# Editing a nanobody against the antitoxin GhoS

The target was GhoS, the endoribonuclease antitoxin of a type V toxin-antitoxin system from Pseudomonadota.

Target sequence: MARYTVRIELHSATWDHYKKLYEHMARAGYTDILTSGEGVKYKMPPGEYNIETSQTRDQVLESAKSCAGKVVSKYAVLVTESAGRSWDGLDRV

Starting nanobody, numbered sequentially along the chain: QVQLVESGGGLVQAGGSLRLSCTASGRTIDNYNVAWFRQAPGKEREFLATVLWELDRTYYMDSVKGRFTISRDKGKNTVYLQMDSLKPEDTAVYYCTALNPLNLDEEYWGQGTQVTVSS

Here is the predicted structure of the unmutated complex.
């Protein structure tokens, strides 16, 4: 199992495109939620997603590309295998 | 190939409960992400909840969190949606889907089951 942070930028996109993206990402196993060590949940920045999976980094990249491509024709995807995440200023959910 | 059949829809009073079933045939969906969607007349299809292939993790949209519960019964090749505290705005056709997590172009949809919540 590895933990990935995925950043997706949709080009020439509206808010509705990002709402549809969230639907596709959620079906594929992604969340936009970070959980602290104390169990408190926080909303990730817009366009950022979280997954813990046995899939490889390249499989995660292809999965995220497939999701983005169902919403718009031009996009960017960055996948990082996360050794840890630190944050400040995120909304508690 | 996989064929999905939803069942358990019907007419229910506000505040009531229903359990929807999504049964697969053709092969097991144990290794698939299974989700429930709904579509009310004149509205876009809405994602509700999913149960993932890995560890049967579940995710819920805020609109149904706390009221709906998705679960998997691997022995029956079936996924359920338990719907509690139903409201008139839950009236829709409900669909289950199965998505191959290793190939997102491989997805299957059921034909849907109608849920009607009267006030």
């Amino acid at each position: 199992m590895a933990r990935y942070t995925v950043r997706i930028e949709l080009h020439s996109a509206t808010w509705d495109h990002y709402k549809k993206l969230y639907e596709h990402m959620a079906r594929a196993g992604y969340t936009d939620i970070l959980t602290s060590g104390e169990g408190v949940k926080y909303k990730m920045p817009p366009g950022e997603y979280n997954i813990e999976t046995s899939q490889t980094r390249d499989q995660v990249l292809e999965s995220a590309k497939s999701c983005a491509g169902k919403v718009v024709s031009k996009y960017a995807v960055l996948v990082t295998e996360s050794a840890g995440r630190s944050w400040d200023g995120l909304d508690r959910v | 190939q996989v064929q999905l059949v939803e069942s358990g829809g019907g007419l229910v009073q506000a505040g009531g409960s229903l359990r929807l079933s999504c049964t697969a045939s053709g092969r097991t969906i144990d290794n698939y992400n299974v989700a429930w969607f709904r579509q009310a007349p004149g509205k876009e299809r809405e994602f509700l909840a999913t149960v993932l292939w890995e560890l049967d993790r579940t995710y819920y949209m805020d609109s149904v969190k706390g009221r709906f519960t998705i679960s998997r019964d691997k022995g029956k090749n079936t996924v359920y949606l338990q719907m509690d505290s139903l409201k008139p705005e839950d009236t829709a056709v409900y669909y289950c889907t199965a998505l191959n997590p290793l190939n997102l172009d491989e997805e299957y949809w059921g034909q849907g089951t109608q849920v009607t919540v009267s006030s």

All structures and effects on binding were computed, and none has been tested by experiment.

## Round 1

Following the edits of glutamate 54 to aspartate and leucine 104 to methionine, the nanobody was predicted to bind worse than the starting design. Glu54, in CDR2, had packed against target Met1 and Thr53 and hydrogen-bonded to target Thr53 and Ser54. Aspartate, perhaps too short, kept no steady contact. In CDR3, Met104 retained leucine's packing on target Ala28 and Ser63, but lost its contact with Ser66 and its backbone hydrogen bond to Lys70. Neither edit could be blamed separately.

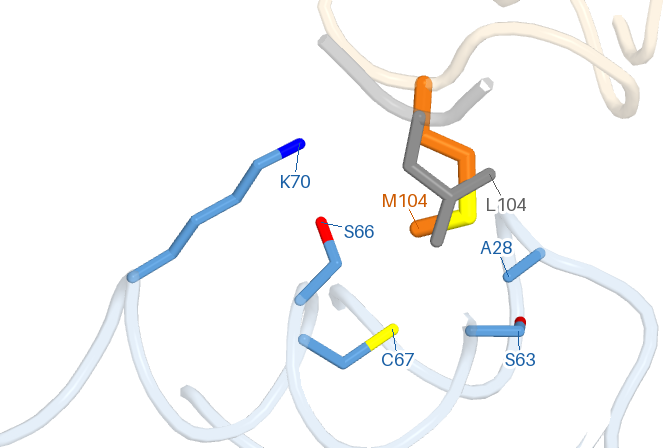
Leucine 104 to methionine near target Ala28, Ser63, Ser66 and Lys70, with the old side chain gray, the new one orange and target residues blue. Only one of the repeated predictions is pictured each time, with dashes for its possible hydrogen bonds; the text goes by what most predictions agree on, which may be fewer bonds.

## Round 2

As for glutamate 54 to phenylalanine with leucine 55 to valine, the binder ended up with far worse predicted binding. No reliable bound arrangement emerged. Phenylalanine could not supply the side-chain hydrogen bonds of Glu54, a plausible cause, although the edit to neighboring Leu55, which had only grazed target Met1, may also have contributed.

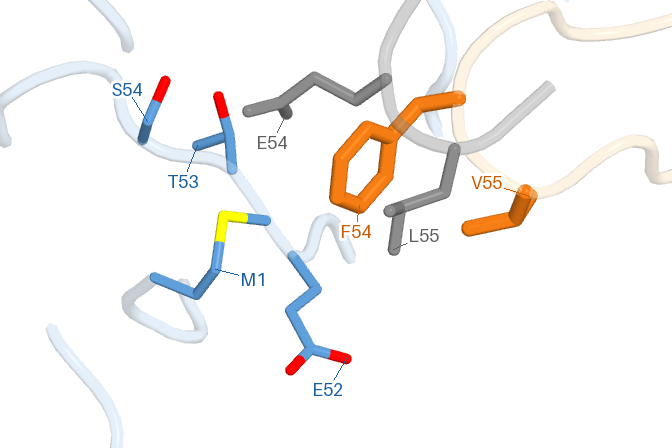
Glutamate 54 to phenylalanine and leucine 55 to valine, near target Met1, Glu52, Thr53 and Ser54.

## Round 3

The binder with leucine 52 changed to isoleucine was expected to bind more avidly than the starting design, and the edit was carried forward. Both versions of this CDR2 residue packed against target Gly29, so the contacts did not explain the gain. Isoleucine branches closer to the backbone and may have fitted better against a glycine, which has no side chain.

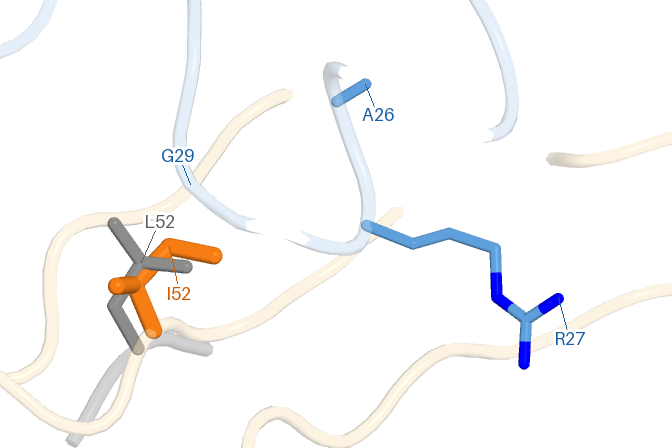
Leucine 52 to isoleucine, near target Ala26, Arg27 and Gly29.

## Round 4

Following the edit of glutamate 107 to histidine, modeled binding was far worse than for the best design so far. Glu107, in CDR3, had formed a salt bridge with Arg27 on a target helix. Histidine is mostly neutral and could not replace that charge pairing, which may be why the complex could no longer be modeled with confidence.

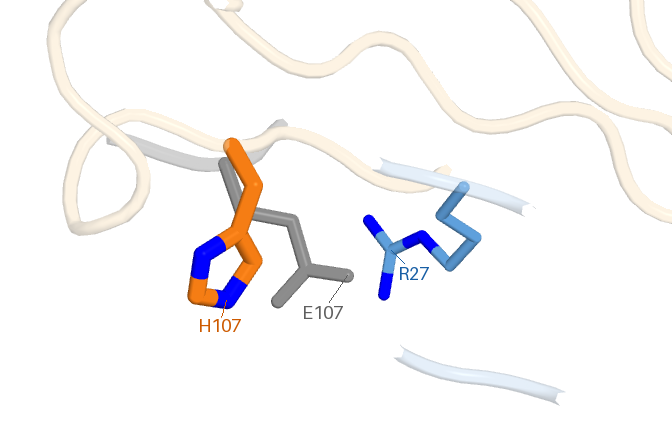
Glutamate 107 to histidine, beside target Arg27.

## Round 5

As for proline 101 to glutamate, predicted binding ended up far worse. Either residue at this CDR3 position only brushed target Gln55. The losses appeared in CDR2, where Glu54 gave up its contacts with target Thr53 and its hydrogen bond to the Ser54 backbone. Proline's rigid ring may have held a loop shape on which the neighboring contacts depended.

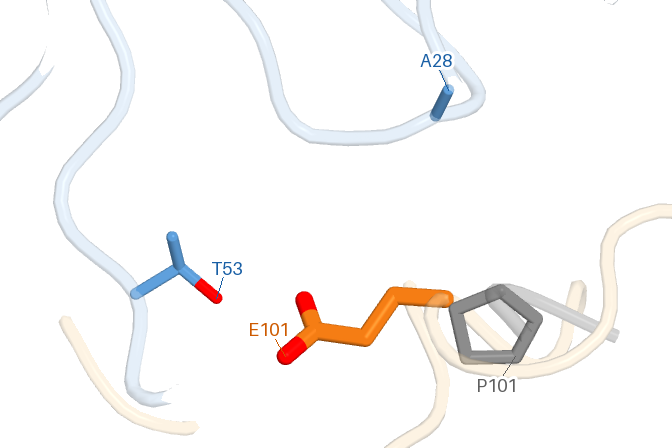
Proline 101 to glutamate, near target Ala28 and Thr53.

## Round 6

The binder with glutamate 107 changed to proline was expected to bind far less avidly than the best design so far. Its placement on the target was uncertain. Proline restricts the backbone, but like histidine it also removed the negative charge facing target Arg27, the simpler explanation for both results.

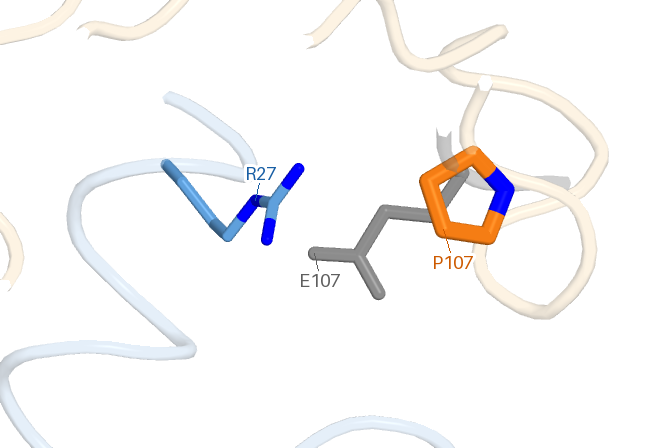
Glutamate 107 to proline, beside target Arg27.

## Round 7

Following the edit of isoleucine 52 to lysine, the target was predicted to be bound far more weakly. Lys52 still packed on target Gly29 and added a hydrogen bond to its backbone. Other hydrogen bonds formed nearby, but those from binder Thr97 to target Arg27 and from binder Arg57 to the target Glu52 backbone disappeared. A long, charged side chain apparently suited this spot less well than a compact hydrophobic one.

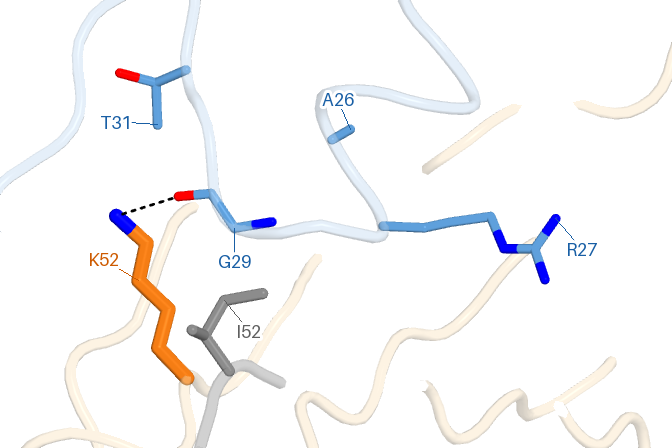
Isoleucine 52 to lysine, near target Ala26, Arg27, Gly29 and Thr31.

## Round 8

As for leucine 55 to isoleucine, the binder ended up with worse computed binding. Both side chains made only marginal contact with target Met1. However, binder Arg57 lost its hydrogen bond to the target Glu52 backbone, and binder Tyr59 stopped packing on target Gly29, suggesting an indirect effect on the shape of CDR2.

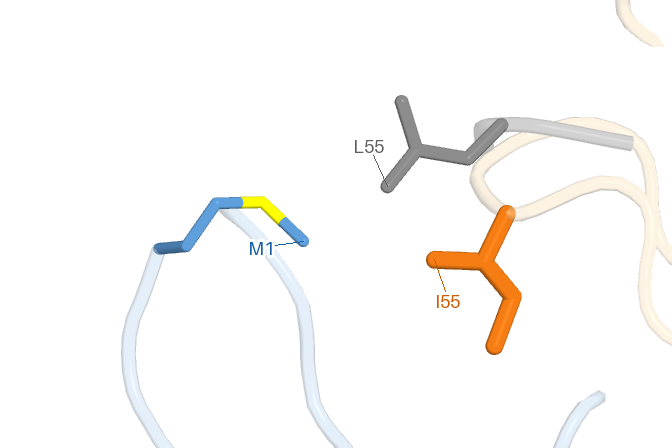
Leucine 55 to isoleucine, beside target Met1.

## Round 9

The binder with leucine 102 changed to glutamate was expected to bind less avidly than the best design so far. Leu102, in CDR3, had rested against target Gln55, which glutamate scarcely reached. Binder Glu54 also lost its packing on target Met1 and its hydrogen bond to the Ser54 backbone. Replacing a nonpolar surface with a charge may have loosened this part of the interface.

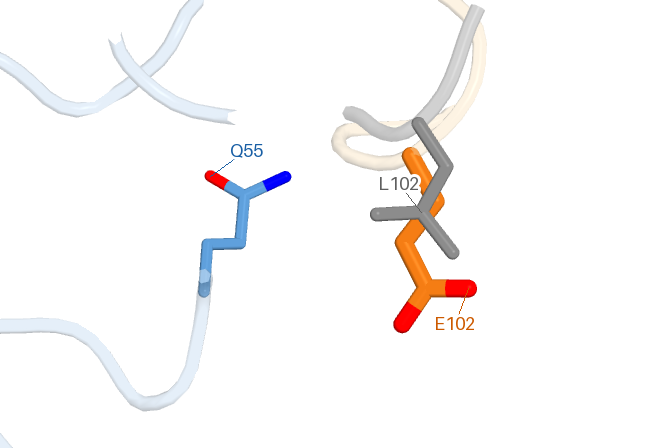
Leucine 102 to glutamate, beside target Gln55.

## Round 10

Following the edit of leucine 104 to serine, predicted binding was far worse. Serine kept the backbone hydrogen bond to target Lys70 and added a hydrogen bond to Ser66, but gave up leucine's packing against the helical residues Ala28, Ser63 and Ser66. The new polar contact seemed a poor exchange for that hydrophobic coverage.

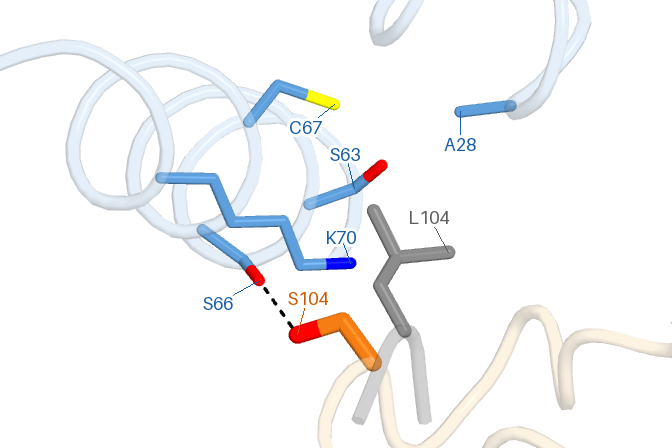
Leucine 104 to serine, near target Ala28, Ser63, Ser66 and Lys70.

## Round 11

As for glutamate 54 to lysine with leucine 104 to phenylalanine, predicted binding ended up far worse, and no dependable model of the complex was obtained. Lysine reversed the charge of a residue that had hydrogen-bonded to target Thr53 and Ser54. Phenylalanine brought a rigid ring to where leucine had met target Ala28, Ser63 and Ser66. Either could have been responsible.

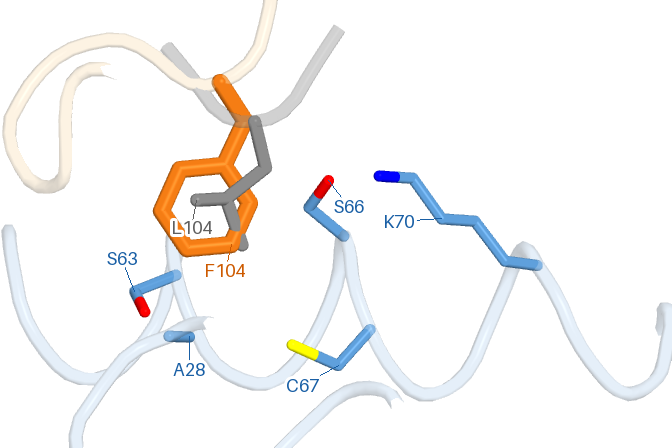
Leucine 104 to phenylalanine, near target Ala28, Ser63, Ser66 and Lys70.

## Round 12

The binder with leucine 55 changed to glutamate and leucine 99 to phenylalanine was expected to bind far less avidly. Position 55 remained at the fringe of target Met1. In CDR3, Leu99 had packed on target Arg27, whereas Phe99 lay against Ala28, and binder Leu104 left Ala28 and met target Glu62. The ring may have displaced its neighbor, but the effects of the two edits were not separated.

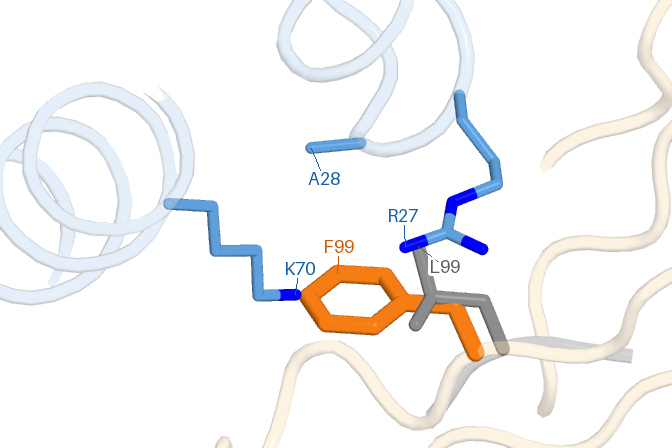
Leucine 99 to phenylalanine, near target Arg27, Ala28 and Lys70.

## Round 13

Following the edits of leucine 55 to asparagine and glutamate 107 to phenylalanine, the target was predicted to be bound far more weakly. The binder had no well-defined position on it. Removal of the salt bridge to target Arg27 matched the earlier edits at position 107, although Asn55, replacing a residue with little target contact, may have added to the loss.

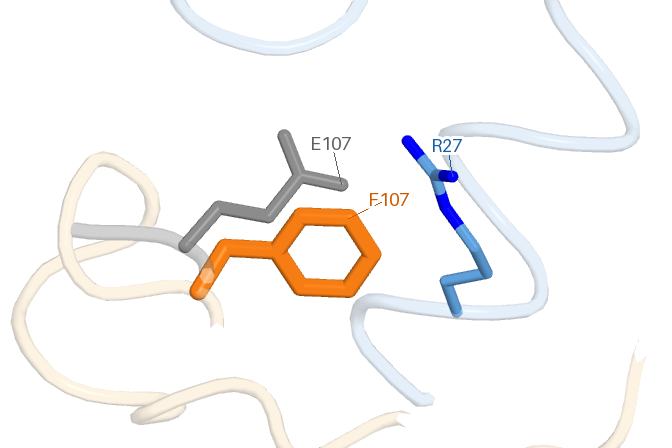
Glutamate 107 to phenylalanine, beside target Arg27.

## Round 14

As for leucine 104 to tyrosine, the binder ended up with far worse predicted binding. Tyrosine preserved leucine's contacts, reached target Cys67 and hydrogen-bonded to the target Ala28 backbone. Meanwhile, binder Trp53 replaced Leu102 against target Gln55. These contacts did not account for the decline, though the large ring may have strained the fit of CDR3.

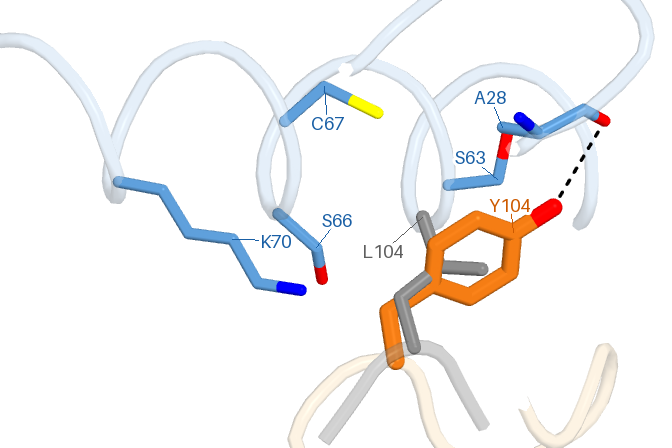
Leucine 104 to tyrosine, near target Ala28, Ser63, Ser66, Cys67 and Lys70.

## Round 15

The binder with tyrosine 59 changed to asparagine and leucine 99 to aspartate was expected to bind more avidly than the best design so far, and both edits were carried forward. Tyr59, in CDR2, had packed on target Gly29 and Thr31 and hydrogen-bonded to the Gly29 backbone. The smaller Asn59 instead packed on target Ala26 and hydrogen-bonded to the backbones of Ala26 and Tyr30. Asp99 turned leucine's packing on target Arg27 into a salt bridge.

Elsewhere, binder Thr50 packed on Arg27 and bonded to its backbone as binder Asn33 let go, and framework Glu44 paired with target Lys20. Binder Leu102 and Leu104 left target Gln55 and Ala28, respectively. Better charge pairing and backbone hydrogen bonding were both plausible causes, and neither edit was tested alone.

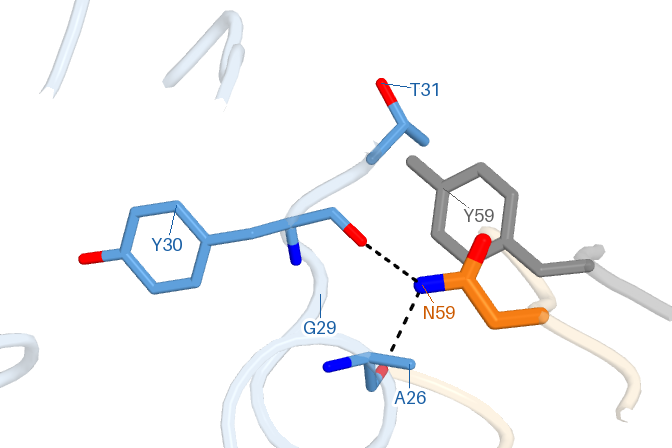
Tyrosine 59 to asparagine, near target Ala26, Gly29, Tyr30 and Thr31.

## Round 16

Following the edit of leucine 104 to aspartate, modeled binding was worse than for the new best design. Leu104 had by now settled against target Glu62, whereas aspartate packed on and hydrogen-bonded to target Ser66. As with serine, a polar contact apparently did not make up for leucine's packing, and the negative charge of Glu62 may also have repelled aspartate.

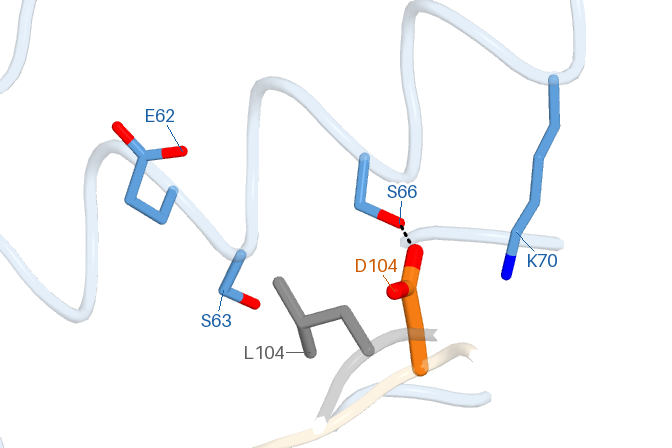
Leucine 104 to aspartate, near target Glu62, Ser63, Ser66 and Lys70.

## Round 17

As for glutamate 107 to aspartate, predicted binding ended up worse. The salt bridge with target Arg27 survived, and the decline was milder than with the uncharged replacements tried on the earlier design. Charge therefore seemed the main requirement, with glutamate's longer reach perhaps allowing better geometry.

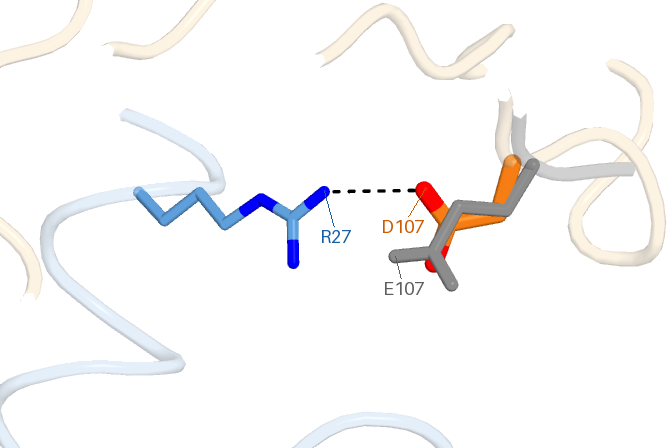
Glutamate 107 to aspartate, beside target Arg27.

## The final design

The best design overall came from round 15 and carried leucine 52 to isoleucine, tyrosine 59 to asparagine and leucine 99 to aspartate. It was predicted to bind far better than the starting nanobody, with a confidently modeled interface.

Final sequence: QVQLVESGGGLVQAGGSLRLSCTASGRTIDNYNVAWFRQAPGKEREFLATVIWELDRTNYMDSVKGRFTISRDKGKNTVYLQMDSLKPEDTAVYYCTADNPLNLDEEYWGQGTQVTVSS

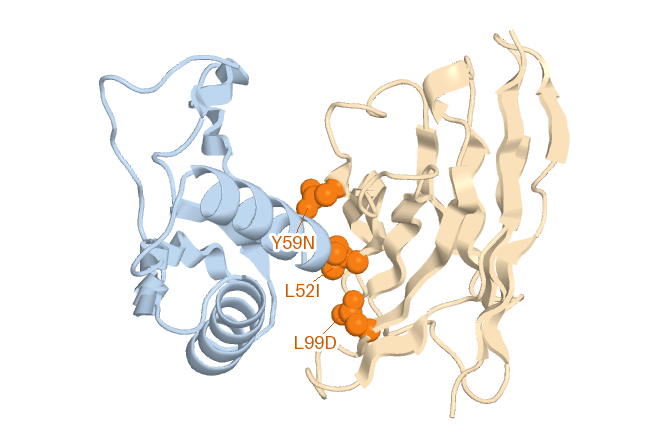
The final complex, with the target pale blue, the binder pale orange and the side chains that differ from the start shown as orange spheres.

## What GhoS wants from a binder

The predictions favored a binder built around target Arg27. Binder Glu107 and Asp99 supplied negative charge, Thr50 and Thr97 supplied hydrogen bonds, and framework Phe37 and Phe47 packed against the arginine. Framework Met61 covered target Tyr22 and Glu23, while Glu44 paired with target Lys20.

In CDR2, the favored side chains were a compact hydrophobic isoleucine at 52 against target Gly29, and glutamate at 54 to hydrogen-bond with target Thr53 and Ser54. Asparagine at 59 reached the target backbone at Ala26 and Tyr30, although its benefit, like that of Asp99, was predicted only for the pair. In CDR3, leucine at 104 outperformed the smaller polar and larger aromatic replacements tested alone.

The predictions argued against removing the charge at binder position 107, shortening that side chain, or introducing charge at 52, 101, 102 or 104. They also favored keeping Leu55 and Pro101, which made little contact but may have shaped their loops. An added hydrogen bond was not enough to improve predicted binding when it came at the cost of packing or disturbed neighboring contacts.